The binder in this study covered a patch on an HTH MarR-type domain-containing protein, made up of one face of a helix near the N-terminus and a loop with exposed hydrophobic side chains.

Target sequence: MTDRRLAISAWESLFRAQHEILREISGDFGEDELTQAEYDVLLTVVRGDDNSARLRDVTANMLISQPSVSRLVDRMVARDLISKCVDPLDGRGAIVRATERGAAAFRRLATVHGRSIAERMSVLSDDELAQLQQLTAKLRGA

Starting minibinder, 67 residues: EVSLKDPFYRRLVYFYFKIFFDNMTEYLRVRRRARRDGTDAGDELERLYRRAMFGYGMAMSILAAAA

Backbone model:
């Protein structure tokens, strides 16, 4: 039988840690290079074949609706971070591709962001980080 | 510390409510189209509803944690 008070306390601790860490690492993003949302789009795009992805797949990795993703993408096109064309296999769809400027901006920020995450998580040892991965995978049902 | 005295958490509550409204607006739009066209949009509607409820739930959880 699970101790209910301990279970609730563990949930609250996980919730608070996640959001406090988010607060600390969110300082990596800004209007001078990439916002968090622009970074998230580019993350999906640069992982795709030929630095490209379907708009539908970009939307699948975001929490906002496809019309809202489409508006964000149009703003990023205006900033020369990505290009958009009609999907040749689906005339209603779009393919989004990172420009050289967009890919370079993503790579620079990914390096900075990765360092920020590593520094923040360094309060845990390598063994503790591995345990955290196992425990969170268990919570997710893996 | 999760507290509404910190503007970051106030903005985060606002952000999560925006996720709720954005997905609920799209949910209603998709539902209306499906009814008009006589089509089944069940999978898309389910995804939109889940994202909306996630936004609402996270916003409310931060408010509760900060109380």
């Amino acid at each position: 039988m699970t101790d209910r008070r301990l279970a609730i306390s563990a949930w609250e601790s996980l919730f608070r840690a996640q959001h406090e860490i988010l607060r600390e690492i969110s300082g990596d993003f800004g209007e001078d290079e990439l916002t968090q949302a622009e970074y998230d789009v580019l993350l999906t795009v640069v992982r795709g074949d030929d630095n490209s992805a379907r708009l539908r797949d970009v939307t699948a990795n975001m929490l906002i609706s496809q019309p809202s993703v489409s508006r964000l993408v149009d703003r990023m096109v205006a900033r020369d971070l990505i290009s958009k064309c009609v999907d040749p296999l689906d005339g209603r769809g779009a393919i989004v591709r990172a420009t050289e400027r967009g890919a370079a901006a993503f790579r620079r920020l990914a390096t900075v962001h990765g360092r920020s995450i590593a520094e923040r998580m360094s309060v845990l040892s390598d063994d503790e980080l591995a345990q955290l991965q196992q425990l969170t995978a268990k919570l997710r049902g893996a | 510390e999760v507290s509404l005295k910190d503007p970051f958490y106030r903005r985060l509550v606002y952000f999560y409510f925006k996720i709720f409204f954005d997905n609920m607006t799209e949910y209603l739009r998709v539902r209306r189209r499906a009814r008009r066209d006589g089509t089944d949009a069940g999978d898309e509607l389910e995804r939109l509803y889940r994202r909306a409820m996630f936004g609402y739930g996270m916003a409310m959880s931060i408010l509760a944690a900060a109380a």

On the target's helix, Phe15, Arg16, His19, Leu22 and Arg23 met the two-helix binder. In the target's loop, Leu63 lay against the binder's Ile19, Arg51 and Phe54, while the binder's Asp22 and Asn23 formed hydrogen bonds nearby.

All structures and effects described here came from computational models, with no experimental test. Each design was built on and compared with the best so far, called the reference. Mutations always refer to the binder.

## Design 1: F54G+A65Y

In the binder's second helix, Phe54 rested on the target's Leu63, and Ala65 made a backbone hydrogen bond to the target's Arg16. With F54G+A65Y, the modelled interface deteriorated. No reliable binding pose emerged. Glycine removes a hydrophobic contact and tends to weaken helices, a plausible cause, although the tyrosine may have contributed.

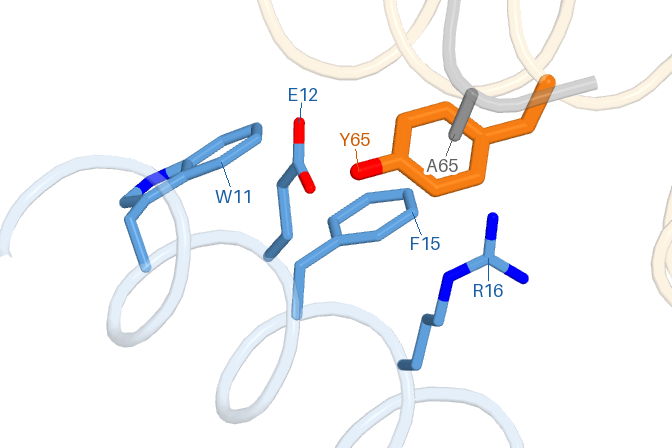
A65Y beside target Trp11, Glu12, Phe15 and Arg16, with the old side chain gray, the new one orange and target residues blue. In every panel, a dashed line is a polar contact in that particular model; a bond that most other predictions lack is treated as absent in the text.

## Design 2: I19M+M58F

Ile19, in the first helix, contacted the target's Leu63, and Met58, in the second, contacted the target's Phe15. I19M+M58F was predicted to destabilize the complex severely, and the binder could not be placed with confidence. Both replacements were hydrophobic, so shape may have been the problem at either site.

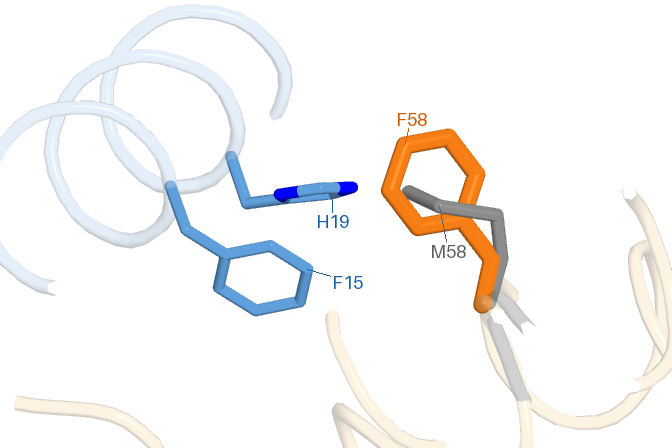
M58F near target Phe15 and His19, with the variant overlaid on the earlier pose.

## Design 3: Y9D

The first helix's Tyr9 lay across the target's His19 and Arg23. On its own, Y9D sharply decreased predicted affinity and left the pose uncertain. Aspartate might seem a natural partner for arginine, but the target's Glu20 was also close, and a negative charge may have been unwelcome there.

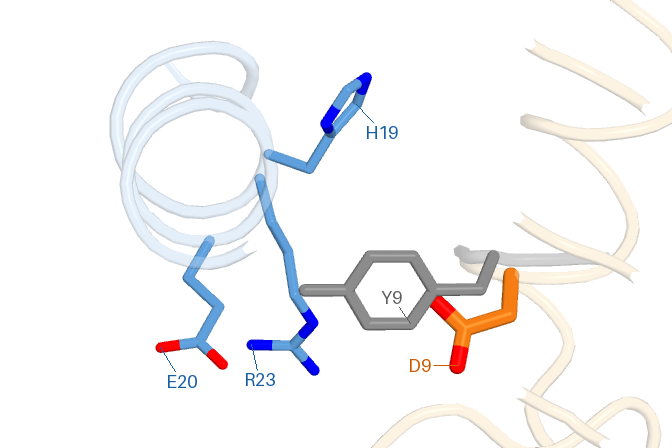
Y9D near target His19, Glu20 and Arg23, with the variant overlaid on the earlier pose.

## Design 4: E1K

Glu1, at the binder's N-terminal tip, only grazed the target's Glu20. The charge reversal E1K was computed to be unfavorable, again without a dependable pose. The contacts did not explain this, since lysine should complement glutamate.

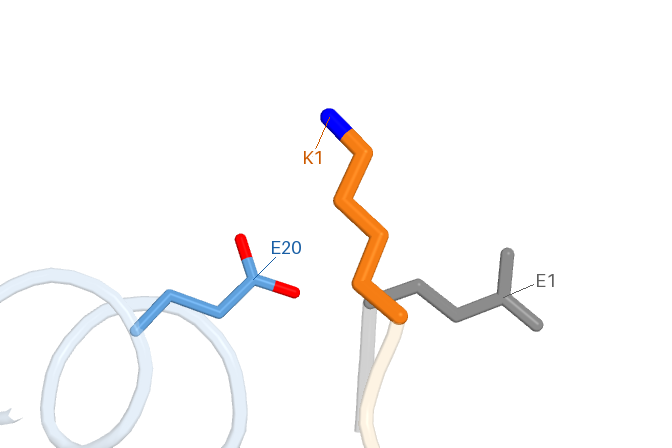
E1K near target Glu20.

## Design 5: Y9N

Y9N put a small, neutral amide in place of the ring that packed against the target's His19 and Arg23. The modelled interface improved, and this design became the reference.

Asn9 hydrogen-bonded to both target residues, while the binder's Tyr16 lost its bond to His19. Asparagine is about the size of aspartate but is uncharged and can donate as well as accept hydrogen bonds, which probably accounted for their different outcomes.

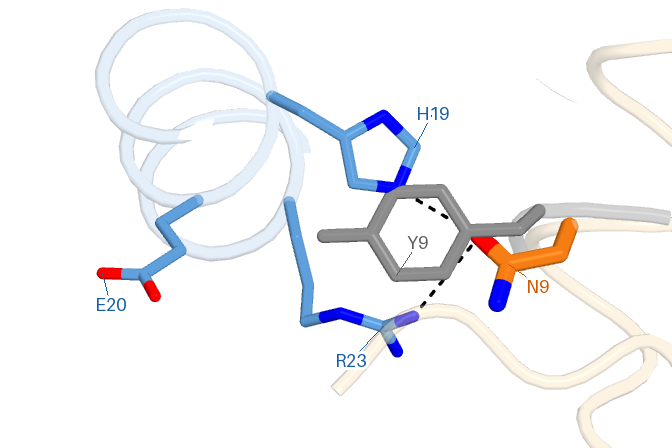
Y9N with target His19, Glu20 and Arg23.

## Design 6: I19V+A65F

I19V shortened a side chain touching the target's Leu63, and A65F enlarged one that, in this reference, just brushed the target's Phe15 and Arg16. Predicted affinity increased, and both mutations were carried forward.

Val19 still met Leu63, and Phe65 spread over the target's Glu12, Phe15 and Arg16. The binder's own Phe15 now reached Leu63 and its Val2 reached the target's His19, although the binder's Asn9 and Met58 lost touch with the target's Arg23 and Phe15, respectively. Better packing at either mutated site could have produced the gain.

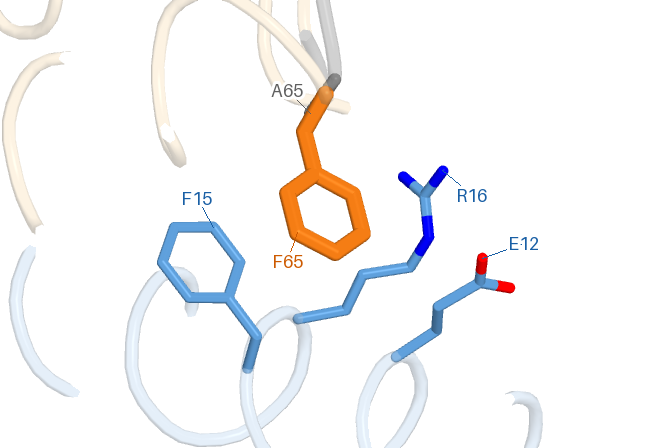
A65F with target Glu12, Phe15 and Arg16.

## Design 7: K18F+E46R

Neither Lys18 in the first helix nor Glu46 in the second had a lasting contact with the target. K18F+E46R was predicted to stabilize the complex greatly, making this the new reference.

Phe18 packed against the target's Ile64, extending the hydrophobic coverage of the loop, whereas Arg46 found no steady partner. The ring was the more obvious explanation, but the arginine could have helped through overall charge or the binder's fold.

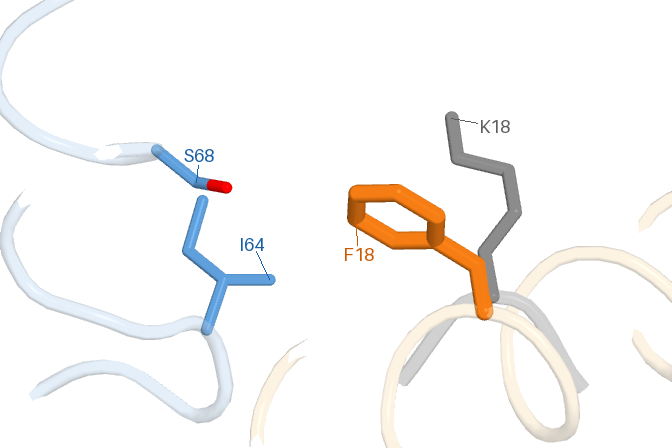
K18F with target Ile64 and Ser68.

## Design 8: D6E+F65E

Asp6, in the binder's N-terminal loop, formed a salt bridge with the target's Arg23, and Phe65 covered the target's Glu12, Phe15 and Arg16. D6E+F65E was computed to be unfavorable.

Glu6 preserved the bridge. Glu65 formed another with Arg16 and still touched Phe15, but no longer Glu12, and the binder's Val2 left the target's His19. The longer acid may have shifted the binder's loop, or Glu12 may have repelled Glu65. An extra salt bridge evidently guaranteed nothing.

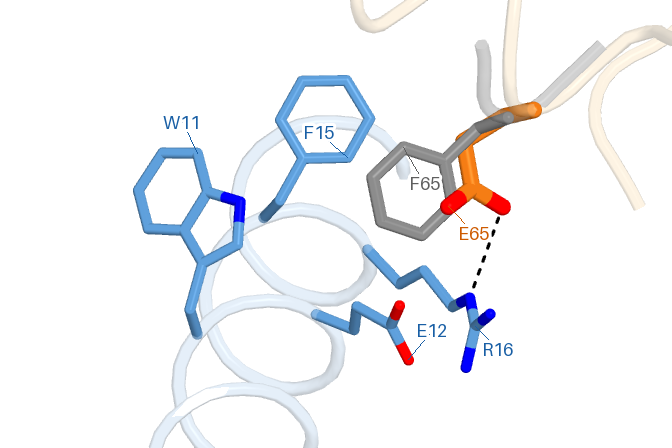
F65E with target Trp11, Glu12, Phe15 and Arg16.

## Design 9: N9Y+R51K

Asn9 hydrogen-bonded to the target's His19, while the second helix's Arg51 bonded to the backbone of the target's Met62 and leaned on Leu63. With N9Y+R51K, predicted affinity was essentially unchanged, so the reference stayed.

Tyr9 packed against His19 and Arg23 and bonded to the His19 backbone. Lys51 kept the Leu63 contact and bonded to the backbone of the target's Thr59, Met62 and Ile64. The mutations may have offset each other, or asparagine's advantage may have faded in this background.

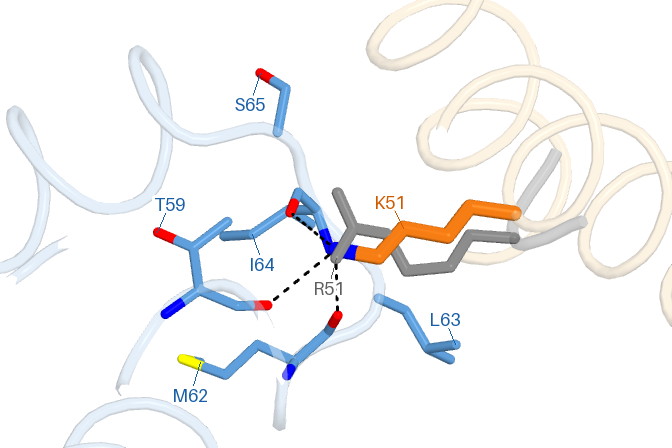
R51K with target Thr59, Met62, Leu63, Ile64 and Ser65.

## Design 10: D40P+F65A

Asp40, in the loop between the binder's helices, had no regular target contact, whereas Phe65 lay on the target's Glu12, Phe15 and Arg16. D40P+F65A left the modelled interface about as good as before and was not adopted.

Pro40 made no steady contact either, and Ala65 only skimmed Phe15 and Arg16. Perhaps the ring mattered less than its contacts suggested, or proline compensated by stiffening the loop.

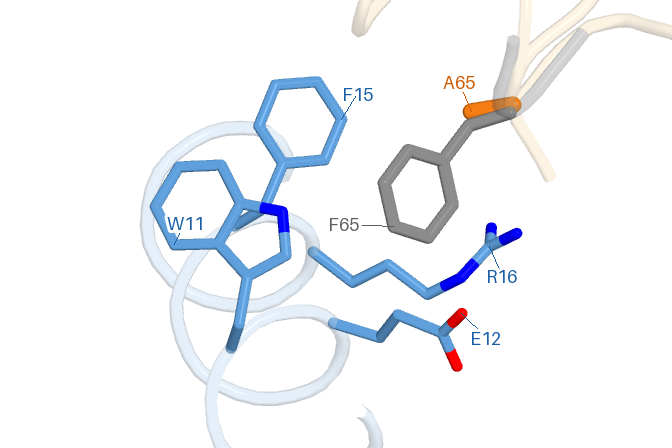
F65A with target Trp11, Glu12, Phe15 and Arg16.

## Design 11: D6Q+F65W

D6Q neutralized the partner of the target's Arg23, and F65W enlarged the ring over the target's Glu12, Phe15 and Arg16. Together they were predicted to destabilize the complex.

Gln6 scarcely reached Arg23, and Trp65 retained Phe15 and Arg16 but not Glu12. The lost salt bridge was a likely cost, though a poorer fit of tryptophan could not be excluded.

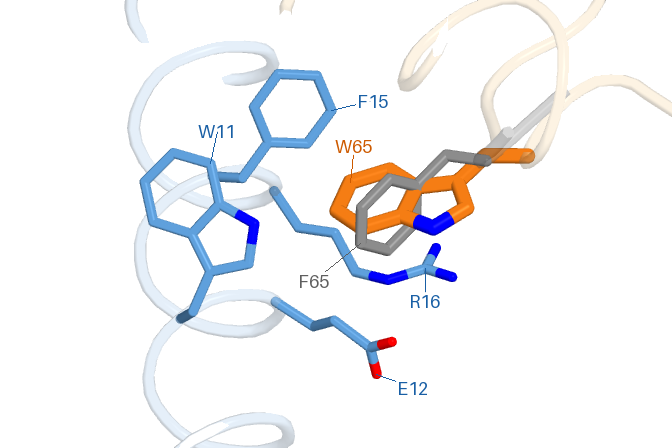
F65W with target Trp11, Glu12, Phe15 and Arg16.

## Design 12: V19I+F65A

V19I+F65A restored the starting residues in place of Val19, on the target's Leu63, and Phe65, on the target's helix. Predicted affinity decreased.

Ile19 still touched Leu63, but the binder's Phe15 no longer did, and Ala65 hardly met the target. Because F65A had been tolerated alongside D40P, the comparison hinted that valine mattered, perhaps by leaving room for the binder's Phe15.

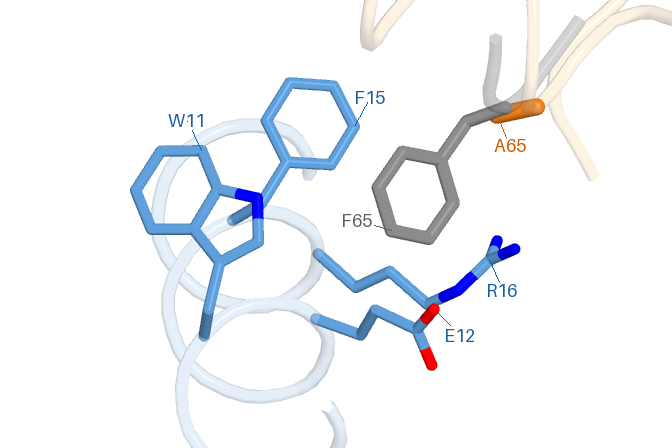
F65A, here paired with V19I, near target Trp11, Glu12, Phe15 and Arg16.

## Design 13: S61Y

Ser61, in the second helix, sat against the target's Phe15. When S61Y was introduced alone, the modelled interface deteriorated. Tyr61 kept that contact and also reached the target's Trp11, so more contact did not mean a better design. The ring may have been too bulky for this close approach between helices.

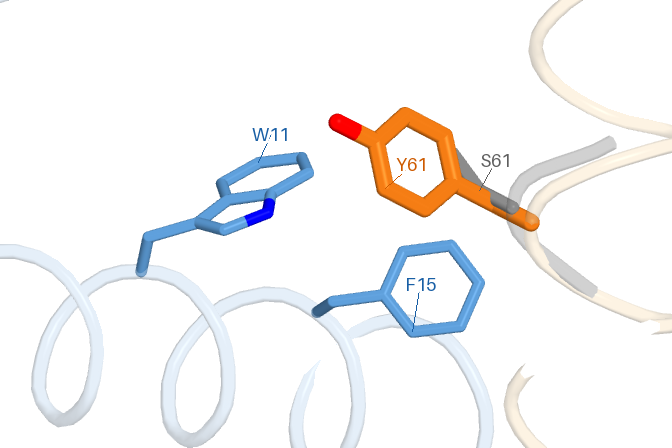
S61Y with target Trp11 and Phe15.

## Design 14: N9S+E26L

Asn9 bonded to the target's His19, and Glu26, further along the first helix, rested on the target's Ser65 and Pro67. The pair N9S+E26L was computed to be unfavorable.

Both new residues kept those contacts, but the binder's Leu12 came away from the target's Leu22. The shorter serine might have shifted the helix, or leucine might have suited this partly polar edge poorly.

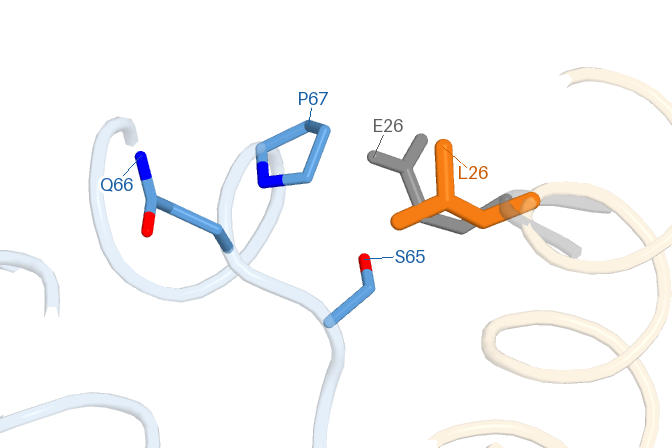
E26L with target Ser65, Gln66 and Pro67.

## Design 15: D6I

D6I substituted a hydrophobic side chain for the aspartate paired with the target's Arg23. Predicted affinity decreased steeply.

Ile6 lay against the target's Arg16 and His19 instead, and the binder's Val2 lost its hold on His19. This single mutation suggested that the salt bridge anchored the binder's N-terminal loop, consistent with the decline in the design containing Gln6.

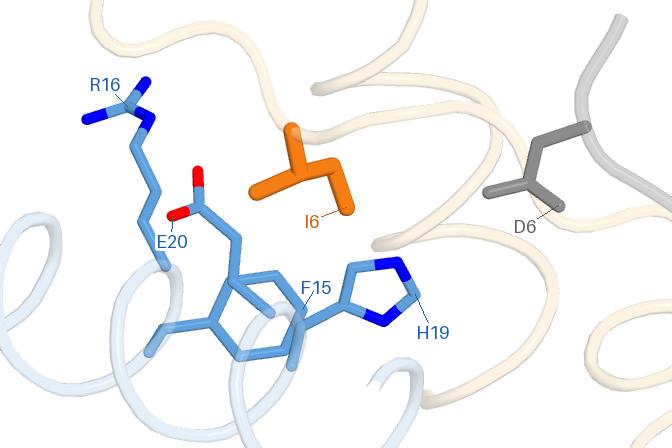
D6I near target Phe15, Arg16, His19 and Glu20, with the earlier binder overlaid on the new pose.

## Design 16: F18M+F65Y

Phe18 covered the target's Ile64, and Phe65 covered the target's Glu12, Phe15 and Arg16. F18M+F65Y was predicted to destabilize the complex.

Tyr65 kept the same partners, whereas Met18, like the original lysine, made no persistent contact. That pointed toward the loss of the ring on Ile64, although the tyrosine's hydroxyl may also have carried a cost.

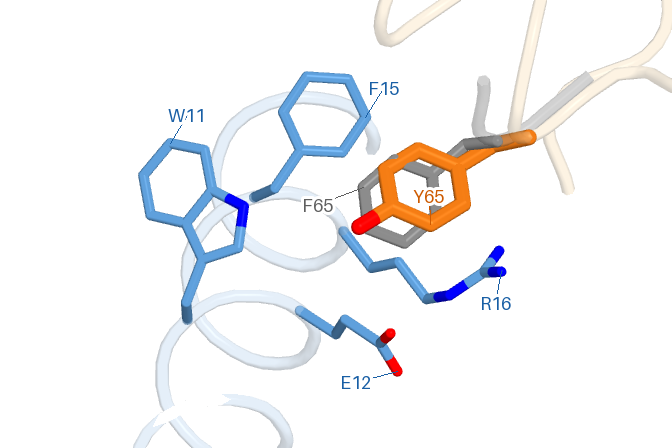
F65Y with target Trp11, Glu12, Phe15 and Arg16.

## What the target wanted

The best overall was design 7, carrying Y9N+K18F+I19V+E46R+A65F. Its interface was modelled with confidence, and its predicted affinity was far above that of the start.

Final sequence: EVSLKDPFNRRLVYFYFFVFFDNMTEYLRVRRRARRDGTDAGDELRRLYRRAMFGYGMAMSILAFAA

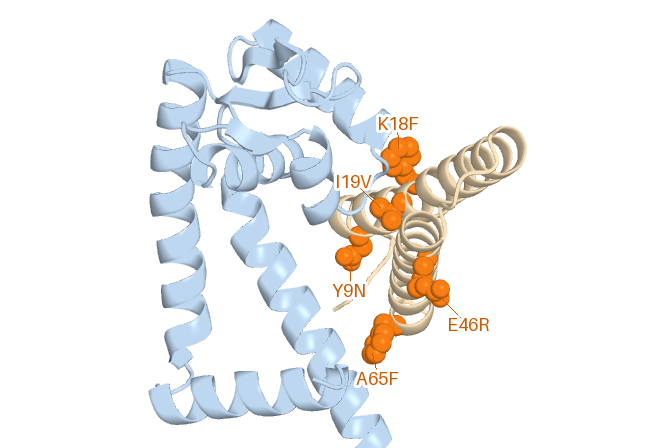
The final complex, with the target pale blue, the binder pale orange and side chains that differ from the start as orange spheres.

At the target's loop, the predictions favored hydrophobic cover: the binder's Phe15, Val19 and Phe54 around Leu63, and an aromatic ring at binder position 18 on Ile64. The binder's Asp22, Asn23 and Arg51 added hydrogen bonds to the loop's backbone, though the first two were never varied and lysine appeared workable at 51.

Along the target's helix, the predictions favored aspartate at binder position 6 for Arg23, a neutral hydrogen-bonding residue such as asparagine at 9 for His19, and a small side chain at 61 against Phe15. The binder's Phe8 and Leu12 covered the target's Leu22. Phenylalanine fitted at binder position 65 but was not shown to be essential.

The clearest things to avoid, each computed to be unfavorable on its own, were isoleucine at binder position 6, aspartate at 9, a bulky tyrosine at 61 and, for reasons that remained unclear, lysine at 1.